# Fitting a nanobody to a charged, aromatic surface of NinB

The site on the recombination protein NinB posed a mixed chemical problem. Aromatic rings lay among acidic and basic side chains, so a binder had to cover nonpolar surface while accommodating both signs of charge. All structures and outcomes here came from computational prediction, and none was measured in an experiment.

Target sequence: MTAVTQTLFREFVIRTPDTAKGLVAYLKQHVGPAVQRGRPLRVIVTEEETRRTNEQNRFFHGPVLDAIAEQAWWGGKQYPKEFWKEYFRRRYLLKDEYQTPDGEIVQTYWSTADLSSGRFSAFLNQVQAEAASEWGVEFQ

Starting nanobody: QVQLQESGGGLVQAGGSLRLSCVASGRSTSGDVMVWFRQAPGKERKFVAAILGEIIHYAESVKGRFTISRDNAKNTVHLQMNSLKPEDTAVYYCHSEVPLLRKDYWGKGTQVTVSS

Predicted starting complex, target first:
Amino acid sequence: MTAVTQTLFREFVIRTPDTAKGLVAYLKQHVGPAVQRGRPLRVIVTEEETRRTNEQNRFFHGPVLDAIAEQAWWGGKQYPKEFWKEYFRRRYLLKDEYQTPDGEIVQTYWSTADLSSGRFSAFLNQVQAEAASEWGVEFQ
Amino acid sequence: QVQLQESGGGLVQAGGSLRLSCVASGRSTSGDVMVWFRQAPGKERKFVAAILGEIIHYAESVKGRFTISRDNAKNTVHLQMNSLKPEDTAVYYCHSEVPLLRKDYWGKGTQVTVSS
Repeated sequence: MTAVTQTLFREFVIRTPDTAKGLVAYLKQHVGPAVQRGRPLRVIVTEEETRRTNEQNRFFHGPVLDAIAEQAWWGGKQYPKEFWKEYFRRRYLLKDEYQTPDGEIVQTYWSTADLSSGRFSAFLNQVQAEAASEWGVEFQ
Repeated sequence: QVQLQESGGGLVQAGGSLRLSCVASGRSTSGDVMVWFRQAPGKERKFVAAILGEIIHYAESVKGRFTISRDNAKNTVHLQMNSLKPEDTAVYYCHSEVPLLRKDYWGKGTQVTVSS
């Protein structure tokens, strides 16, 4: 069911002052009409790094893990997405290892949400390469 | 180097229970995929149950009857086997998959025999 009123969506990446001028011009054009029709604009200013890592995280948790869970056979069985998520975190994202006062060894692992864009790209390459080589997973 | 030692096997009547233990030495296995396999005479090893962190999986044939658990302080994984059937008769093997090293280790196995 297509809505009659279209939702405004425009994205700016501010790499130079000239791009910032474009954002200002856009706001000047659209703020008044948006208020008038009762559909105020929402402006989110964040570093491009955060947007990129959010996209990488969606790609990991969706298509990458889906492909692995659907295609990989290991020890005569297939494991679900959550297994592979935890496996690859333990494989590639070890953060710390320490001993509690009670003598228990505790290992901690980076959340994919905390990875820089560069580290996430490397992680994704490692996961896809290993899944392809060890379990024959094909990615599209 | 990891060494895995199973115990708790034996002879039990159908409908009975056994608790298997797998004690690891050489390194902590808290970050590993710990797996129980079983092998009946003349057959290939078959998956029984796995635990990775808090994620647990069972073969359909044992779901509801077997429970895998671990005690990280003792570096031990357990398999509680209830409502045992003659078809559960096999040598049960403990297996460790180490994600960080991409290596695996096998125990020597423990015999479980379920009589009717």

Residues are numbered sequentially along each chain, not by an antibody scheme. Each step edited the baseline, the best design up to that point, and was compared with it.

## 1. Leu52Phe

The binder's Leu52, in CDR2, lay against the target's helical Phe83, Glu86, Tyr87 and Arg90. Phenylalanine there was inferior by the score. It reached the same four residues, but binder Val33 lost contact with target Tyr87, suggesting that the larger ring disturbed neighbouring packing.

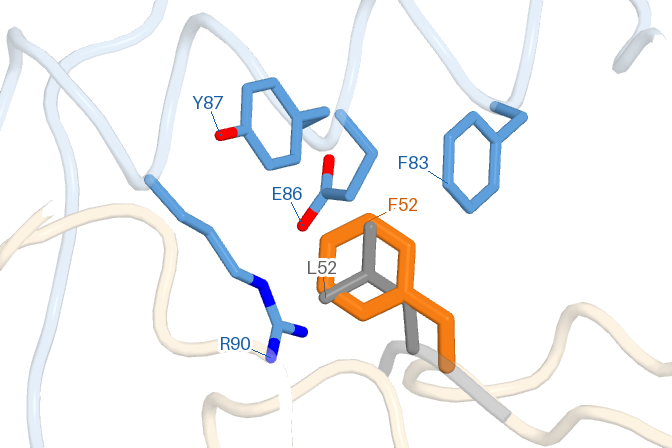
Leu52Phe beside target Phe83, Glu86, Tyr87 and Arg90, with the old side chain gray, the new one orange and target residues blue, as in all close-ups. In every panel, a dashed line is a polar contact in that particular model; only those that persist from model to model count as bonds in the text.

## 2. Gly31Leu + Leu52Arg

Gly31, in CDR1, only grazed the target's Arg90, Gln107 and Tyr109, while Leu52 covered the helix. The pair was expected to hurt greatly, and no reliable pose emerged. Placing arginine near target Arg90 may have been costly, although neither edit was tested alone.

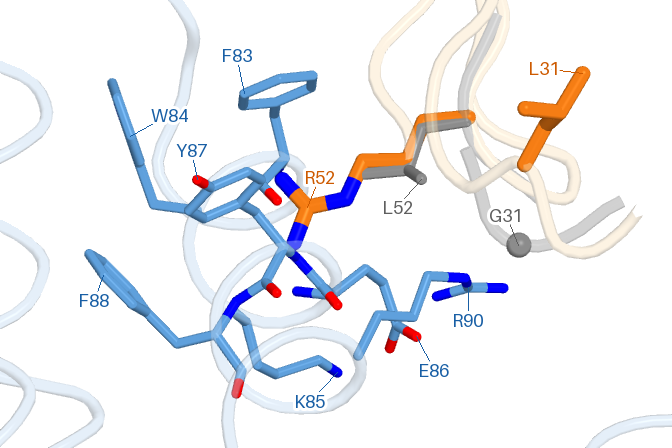
Gly31Leu + Leu52Arg laid onto the earlier pose, near target Phe83, Glu86, Tyr87 and Arg90.

## 3. Pro99Glu + Arg102Leu

In CDR3, Pro99 rested on the target's Tyr87, Arg90 and Arg91, with a backbone hydrogen bond to Arg91. Arg102 formed salt bridges with target Glu130 and Glu134. This variant was far inferior by the score and could not be placed confidently. Losing either the proline ring or the positive charge might have been responsible.

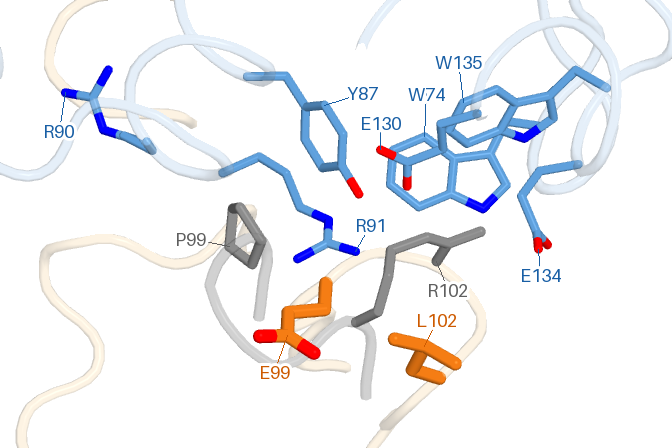
Pro99Glu + Arg102Leu overlaid on the earlier pose, with target Tyr87, Arg91, Glu130 and Glu134.

## 4. Pro99Tyr

This edit changed only the proline lying against target Tyr87, Arg90 and Arg91. It was expected to hurt severely, and the binding mode became uncertain. Proline is compact and restricts the backbone, so tyrosine plausibly both crowded the site and loosened the loop.

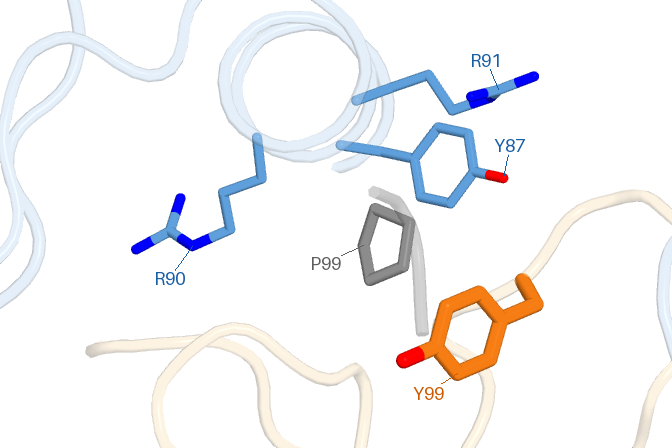
Pro99Tyr superimposed on the earlier pose, beside target Tyr87, Arg90 and Arg91.

## 5. His57Gly

His57, in CDR2, touched the target's loop residue Pro80. Removing its side chain left the score about level, and the baseline was kept. Glycine merely brushed target Lys77, so the histidine's contact apparently contributed little.

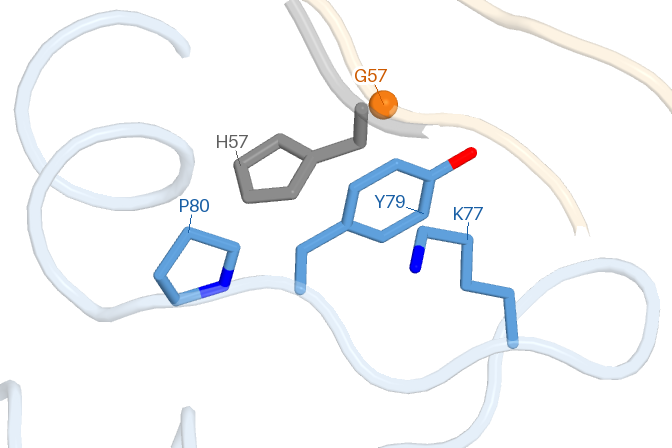
His57Gly near target Lys77, Tyr79 and Pro80.

## 6. Val35Trp + Leu52Ser

The binder's Val35 had no consistent target contact, whereas Leu52 sat on the helix around target Phe83 and Tyr87. By the score, the combination was much inferior, with no dependable pose. Serine offered little nonpolar surface and tryptophan may have been too bulky, but their effects could not be separated.

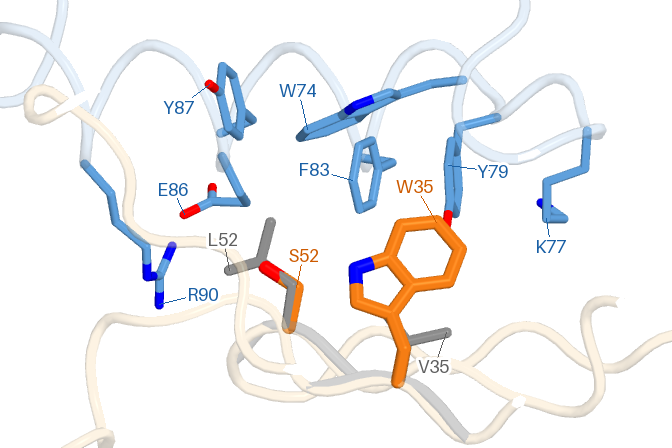
Val35Trp + Leu52Ser placed on the earlier pose, with target Trp74, Tyr79, Phe83 and Tyr87.

## 7. Leu52Ile + Leu100Tyr

Leu52 packed on the helix, and Leu100, in CDR3, touched target Leu94 and hydrogen-bonded through its backbone to target Arg91. These edits were expected to hurt. Isoleucine kept leucine's partners, though binder Ile55 lost target Glu86. Tyr100 made only glancing contacts, without the hydrogen bond or the Leu94 packing. A poorer fit at either position could have accounted for the decline.

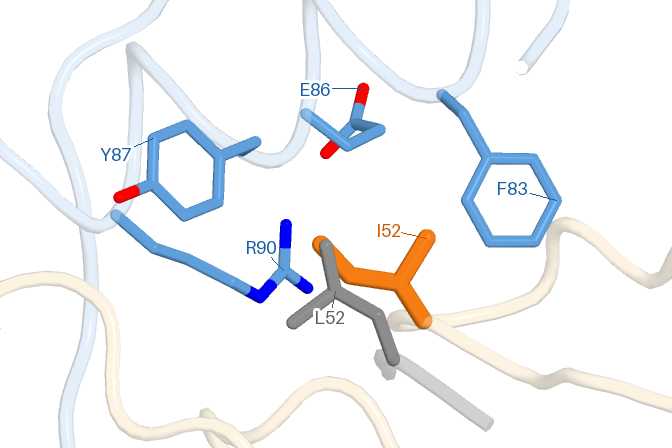
Leu52Ile against target Phe83, Glu86, Tyr87 and Arg90.

## 8. Gly53Asn

Gly53, in CDR2, made slight contact with the target's Arg90. Asparagine proved inferior by the score, even though it packed against that arginine. The contacts did not explain this; perhaps the turn needed glycine's backbone freedom.

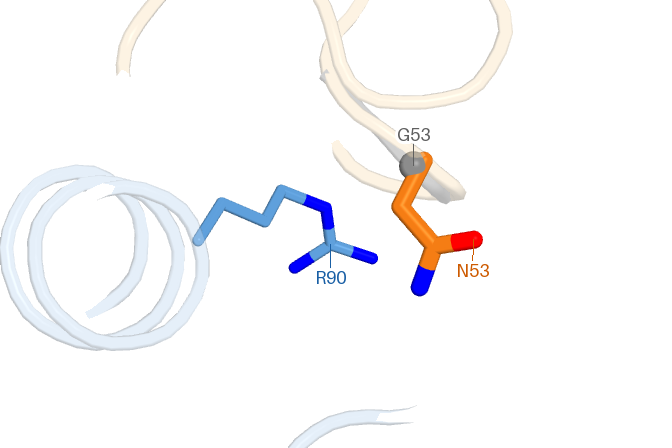
Gly53Asn next to target Arg90.

## 9. Gly31Pro

Gly31 lay just within reach of target Arg90, Gln107 and Tyr109. Proline here was expected to hurt. It found no stable partner, and although binder Asp32 gained a salt bridge to target Arg90, binder Ser28 and Val33 lost target Ile105 and Tyr87, respectively. The constrained backbone probably rearranged CDR1.

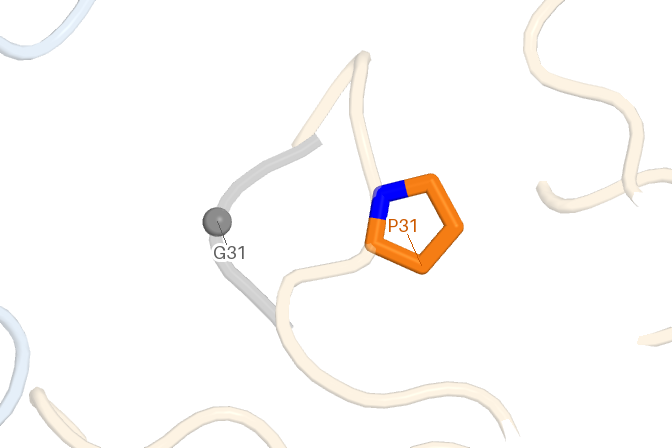
Gly31Pro, with the old binder laid onto the new pose and no target residue close enough to draw.

## 10. Gly31Tyr + Leu100Arg

Gly31 had little hold on the target, while Leu100 contacted target Arg91 and Leu94. The pair was superior by the score and became the baseline.

Tyr31 packed on the target's Val106, Gln107 and Tyr109, hydrogen-bonded to the Gln107 backbone, and made a backbone hydrogen bond with Arg90. Arg100 preserved leucine's contacts and added a salt bridge to the target's Glu97. A polar aromatic seemed well suited to the strand, which offered both packing and backbone partners, but either edit could have supplied the gain.

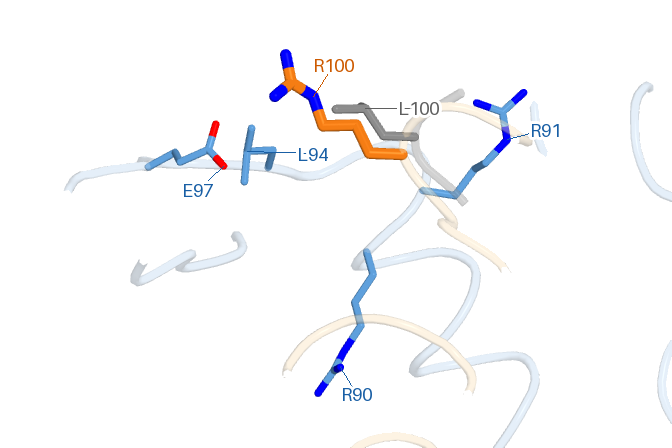
Leu100Arg with target Arg90, Arg91, Leu94 and Glu97.

## 11. Asp32Gln

Asp32, in CDR1, only skimmed the target's Arg90. Changing it was expected to hurt badly. Glutamine held no lasting contact, and binder Tyr31 lost its backbone bond to Arg90. Binder Phe37 and Ala50 also lost target Gly75 and Tyr79, respectively. Aspartate may have shaped the loop or offset the nearby positive charge.

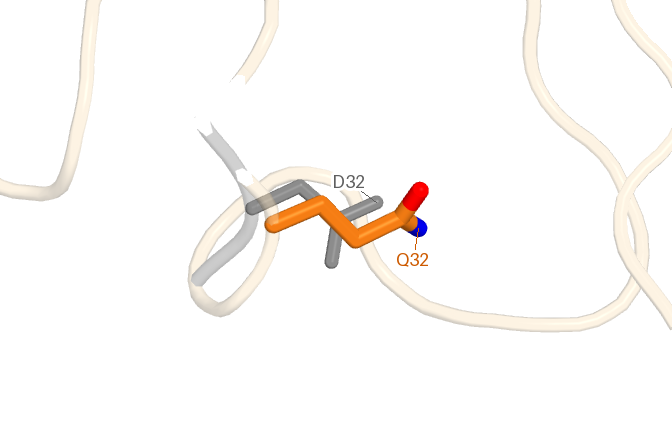
Asp32Gln, with no target residue near enough to be drawn.

## 12. Tyr31Asn + Pro99Gln

Tyr31 lay along the target's strand, and Pro99 against its Tyr87, Arg90 and Arg91. The result was far inferior by the score. Asn31 hydrogen-bonded to target Arg90, Gln107 and Tyr109 but lacked the ring's packing. Gln99 moved toward target Trp74 and Trp135, losing the Arg91 bond, and binder Val33, Phe37 and Ala50 each lost a contact. New hydrogen bonds apparently could not replace the original close fit.

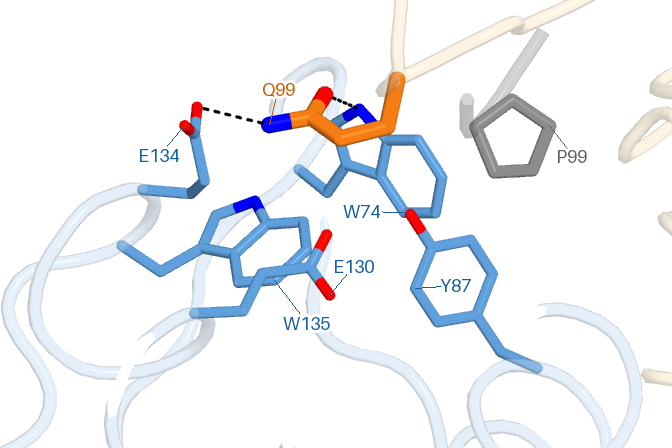
Pro99Gln near target Trp74, Tyr87 and Trp135, with the old binder laid onto the new pose.

## 13. Ser30Arg + Arg102Lys

Ser30, in CDR1, scarcely reached target Arg90. Arg102 bridged to target Glu130 and Glu134 but also lay near the positive Arg91. Together the edits were expected to help, and both were carried forward. Arg30 formed a salt bridge with target Glu104, while Lys102 kept the bridge to Glu130 and packed on Arg91 and Glu134. The added charge pair was a plausible cause, though it was never isolated.

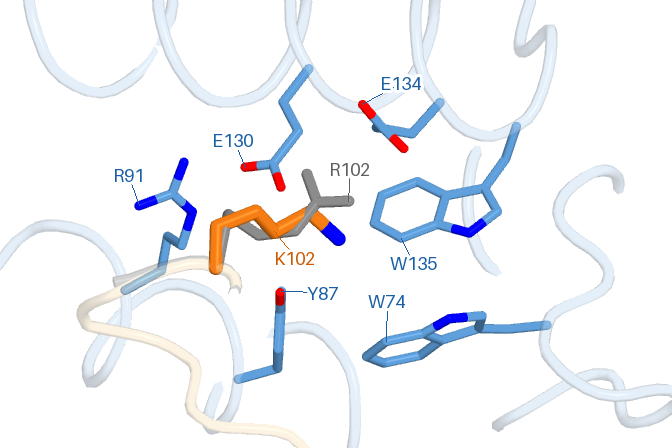
Arg102Lys among target Arg91, Glu130, Glu134 and Trp135.

## 14. Glu97His

The binder's Glu97, in CDR3, packed on the target's Trp74. Histidine was superior by the score and entered the baseline. It retained Trp74 and added both packing and a hydrogen bond with target Tyr87. A polar ring probably suited these aromatics better than a carboxylate, which is costly to shield from water.

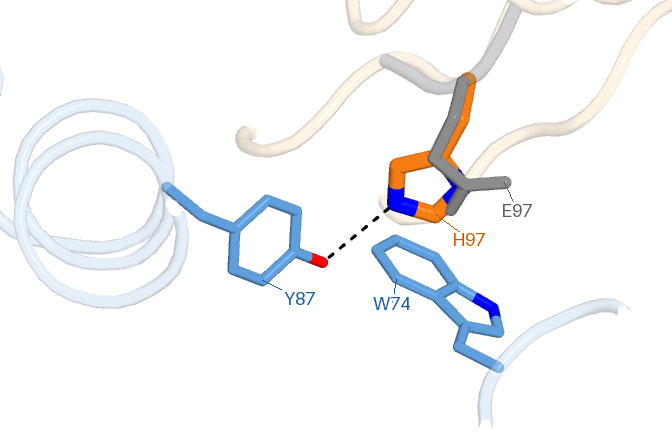
Glu97His beside target Trp74 and Tyr87.

## 15. Tyr31His + Gly53Asp

Tyr31 spanned target Val106, Gln107 and Tyr109, and Gly53 sat close to target Arg90. This combination was expected to hurt. His31 kept hydrogen bonds to Arg90 and Gln107 but no longer packed on Val106 or Gln107. Asp53 gained a salt bridge to Arg90 while approaching the target's like-charged Glu86, and binder Phe37 and Phe47 each lost a loop contact. Reduced packing, repulsion or the loss of glycine may have outweighed the bridge.

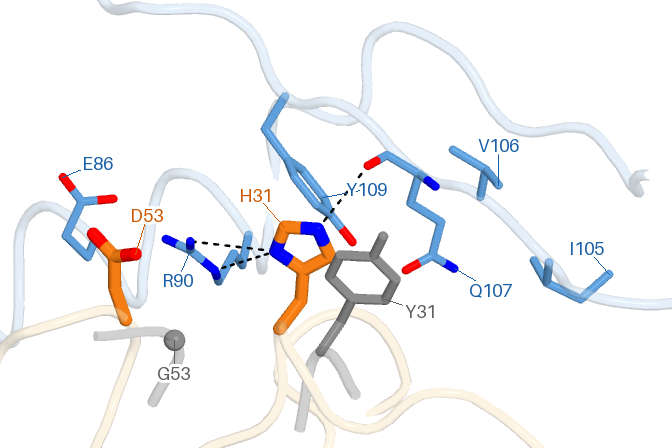
Tyr31His + Gly53Asp with target Glu86, Arg90, Val106, Gln107 and Tyr109.

## 16. Pro99Arg

Pro99 still sat against target Tyr87, Arg90 and Arg91. Arginine was greatly inferior by the score and gave no trustworthy pose. Repulsion from the two target arginines was possible, but acidic, neutral and aromatic replacements had also appeared in much poorer designs, pointing to proline's shape and rigidity.

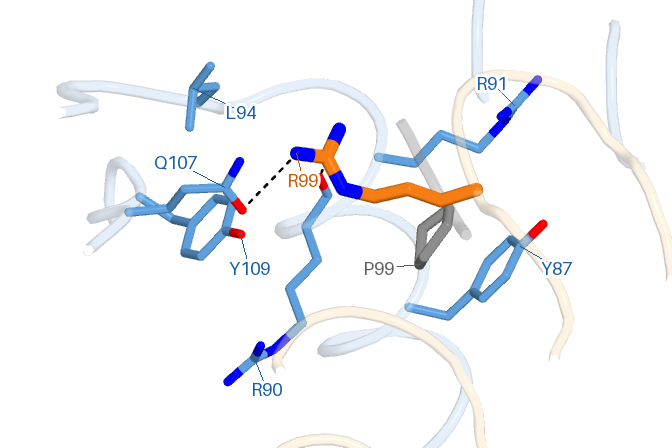
Pro99Arg set onto the earlier pose, near target Tyr87, Arg90 and Arg91.

## The resulting design

The best design, from step 14, carried Ser30Arg + Gly31Tyr + Glu97His + Leu100Arg + Arg102Lys. It was far superior to the start by the score, with a confidently predicted interface. In that model, Lys102 bridged to both target Glu130 and Glu134, while Arg100's bridge to target Glu97 was no longer seen.

Final sequence: QVQLQESGGGLVQAGGSLRLSCVASGRSTRYDVMVWFRQAPGKERKFVAAILGEIIHYAESVKGRFTISRDNAKNTVHLQMNSLKPEDTAVYYCHSHVPRLKKDYWGKGTQVTVSS

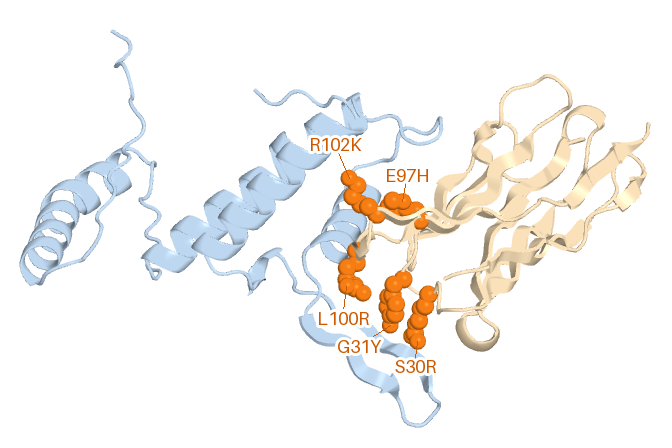
The final complex, with the target pale blue, the binder pale orange and side chains differing from the start as orange spheres.

## What the predictions favored

The predictions favored compact nonpolar packing on the target helix from Phe83 to Arg91, supplied by binder Leu52 and Pro99 alongside Val33 and Ile55. Around this core they favored polar rings: histidine at binder position 97 against target Trp74 and Tyr87, and, with less certain individual credit, tyrosine at 31 along the strand. The best design also placed positive side chains at binder positions 30 and 102, facing target Glu104 and the Glu130/Glu134 pair, and kept the backbone bond from position 100 to target Arg91.

The changes to avoid were replacing binder Pro99 or Leu52, putting proline at 31, and giving up Asp32 or Gly53, despite their slight direct contact. Extra hydrogen bonds or salt bridges did not improve predicted binding in variants that also lost established packing.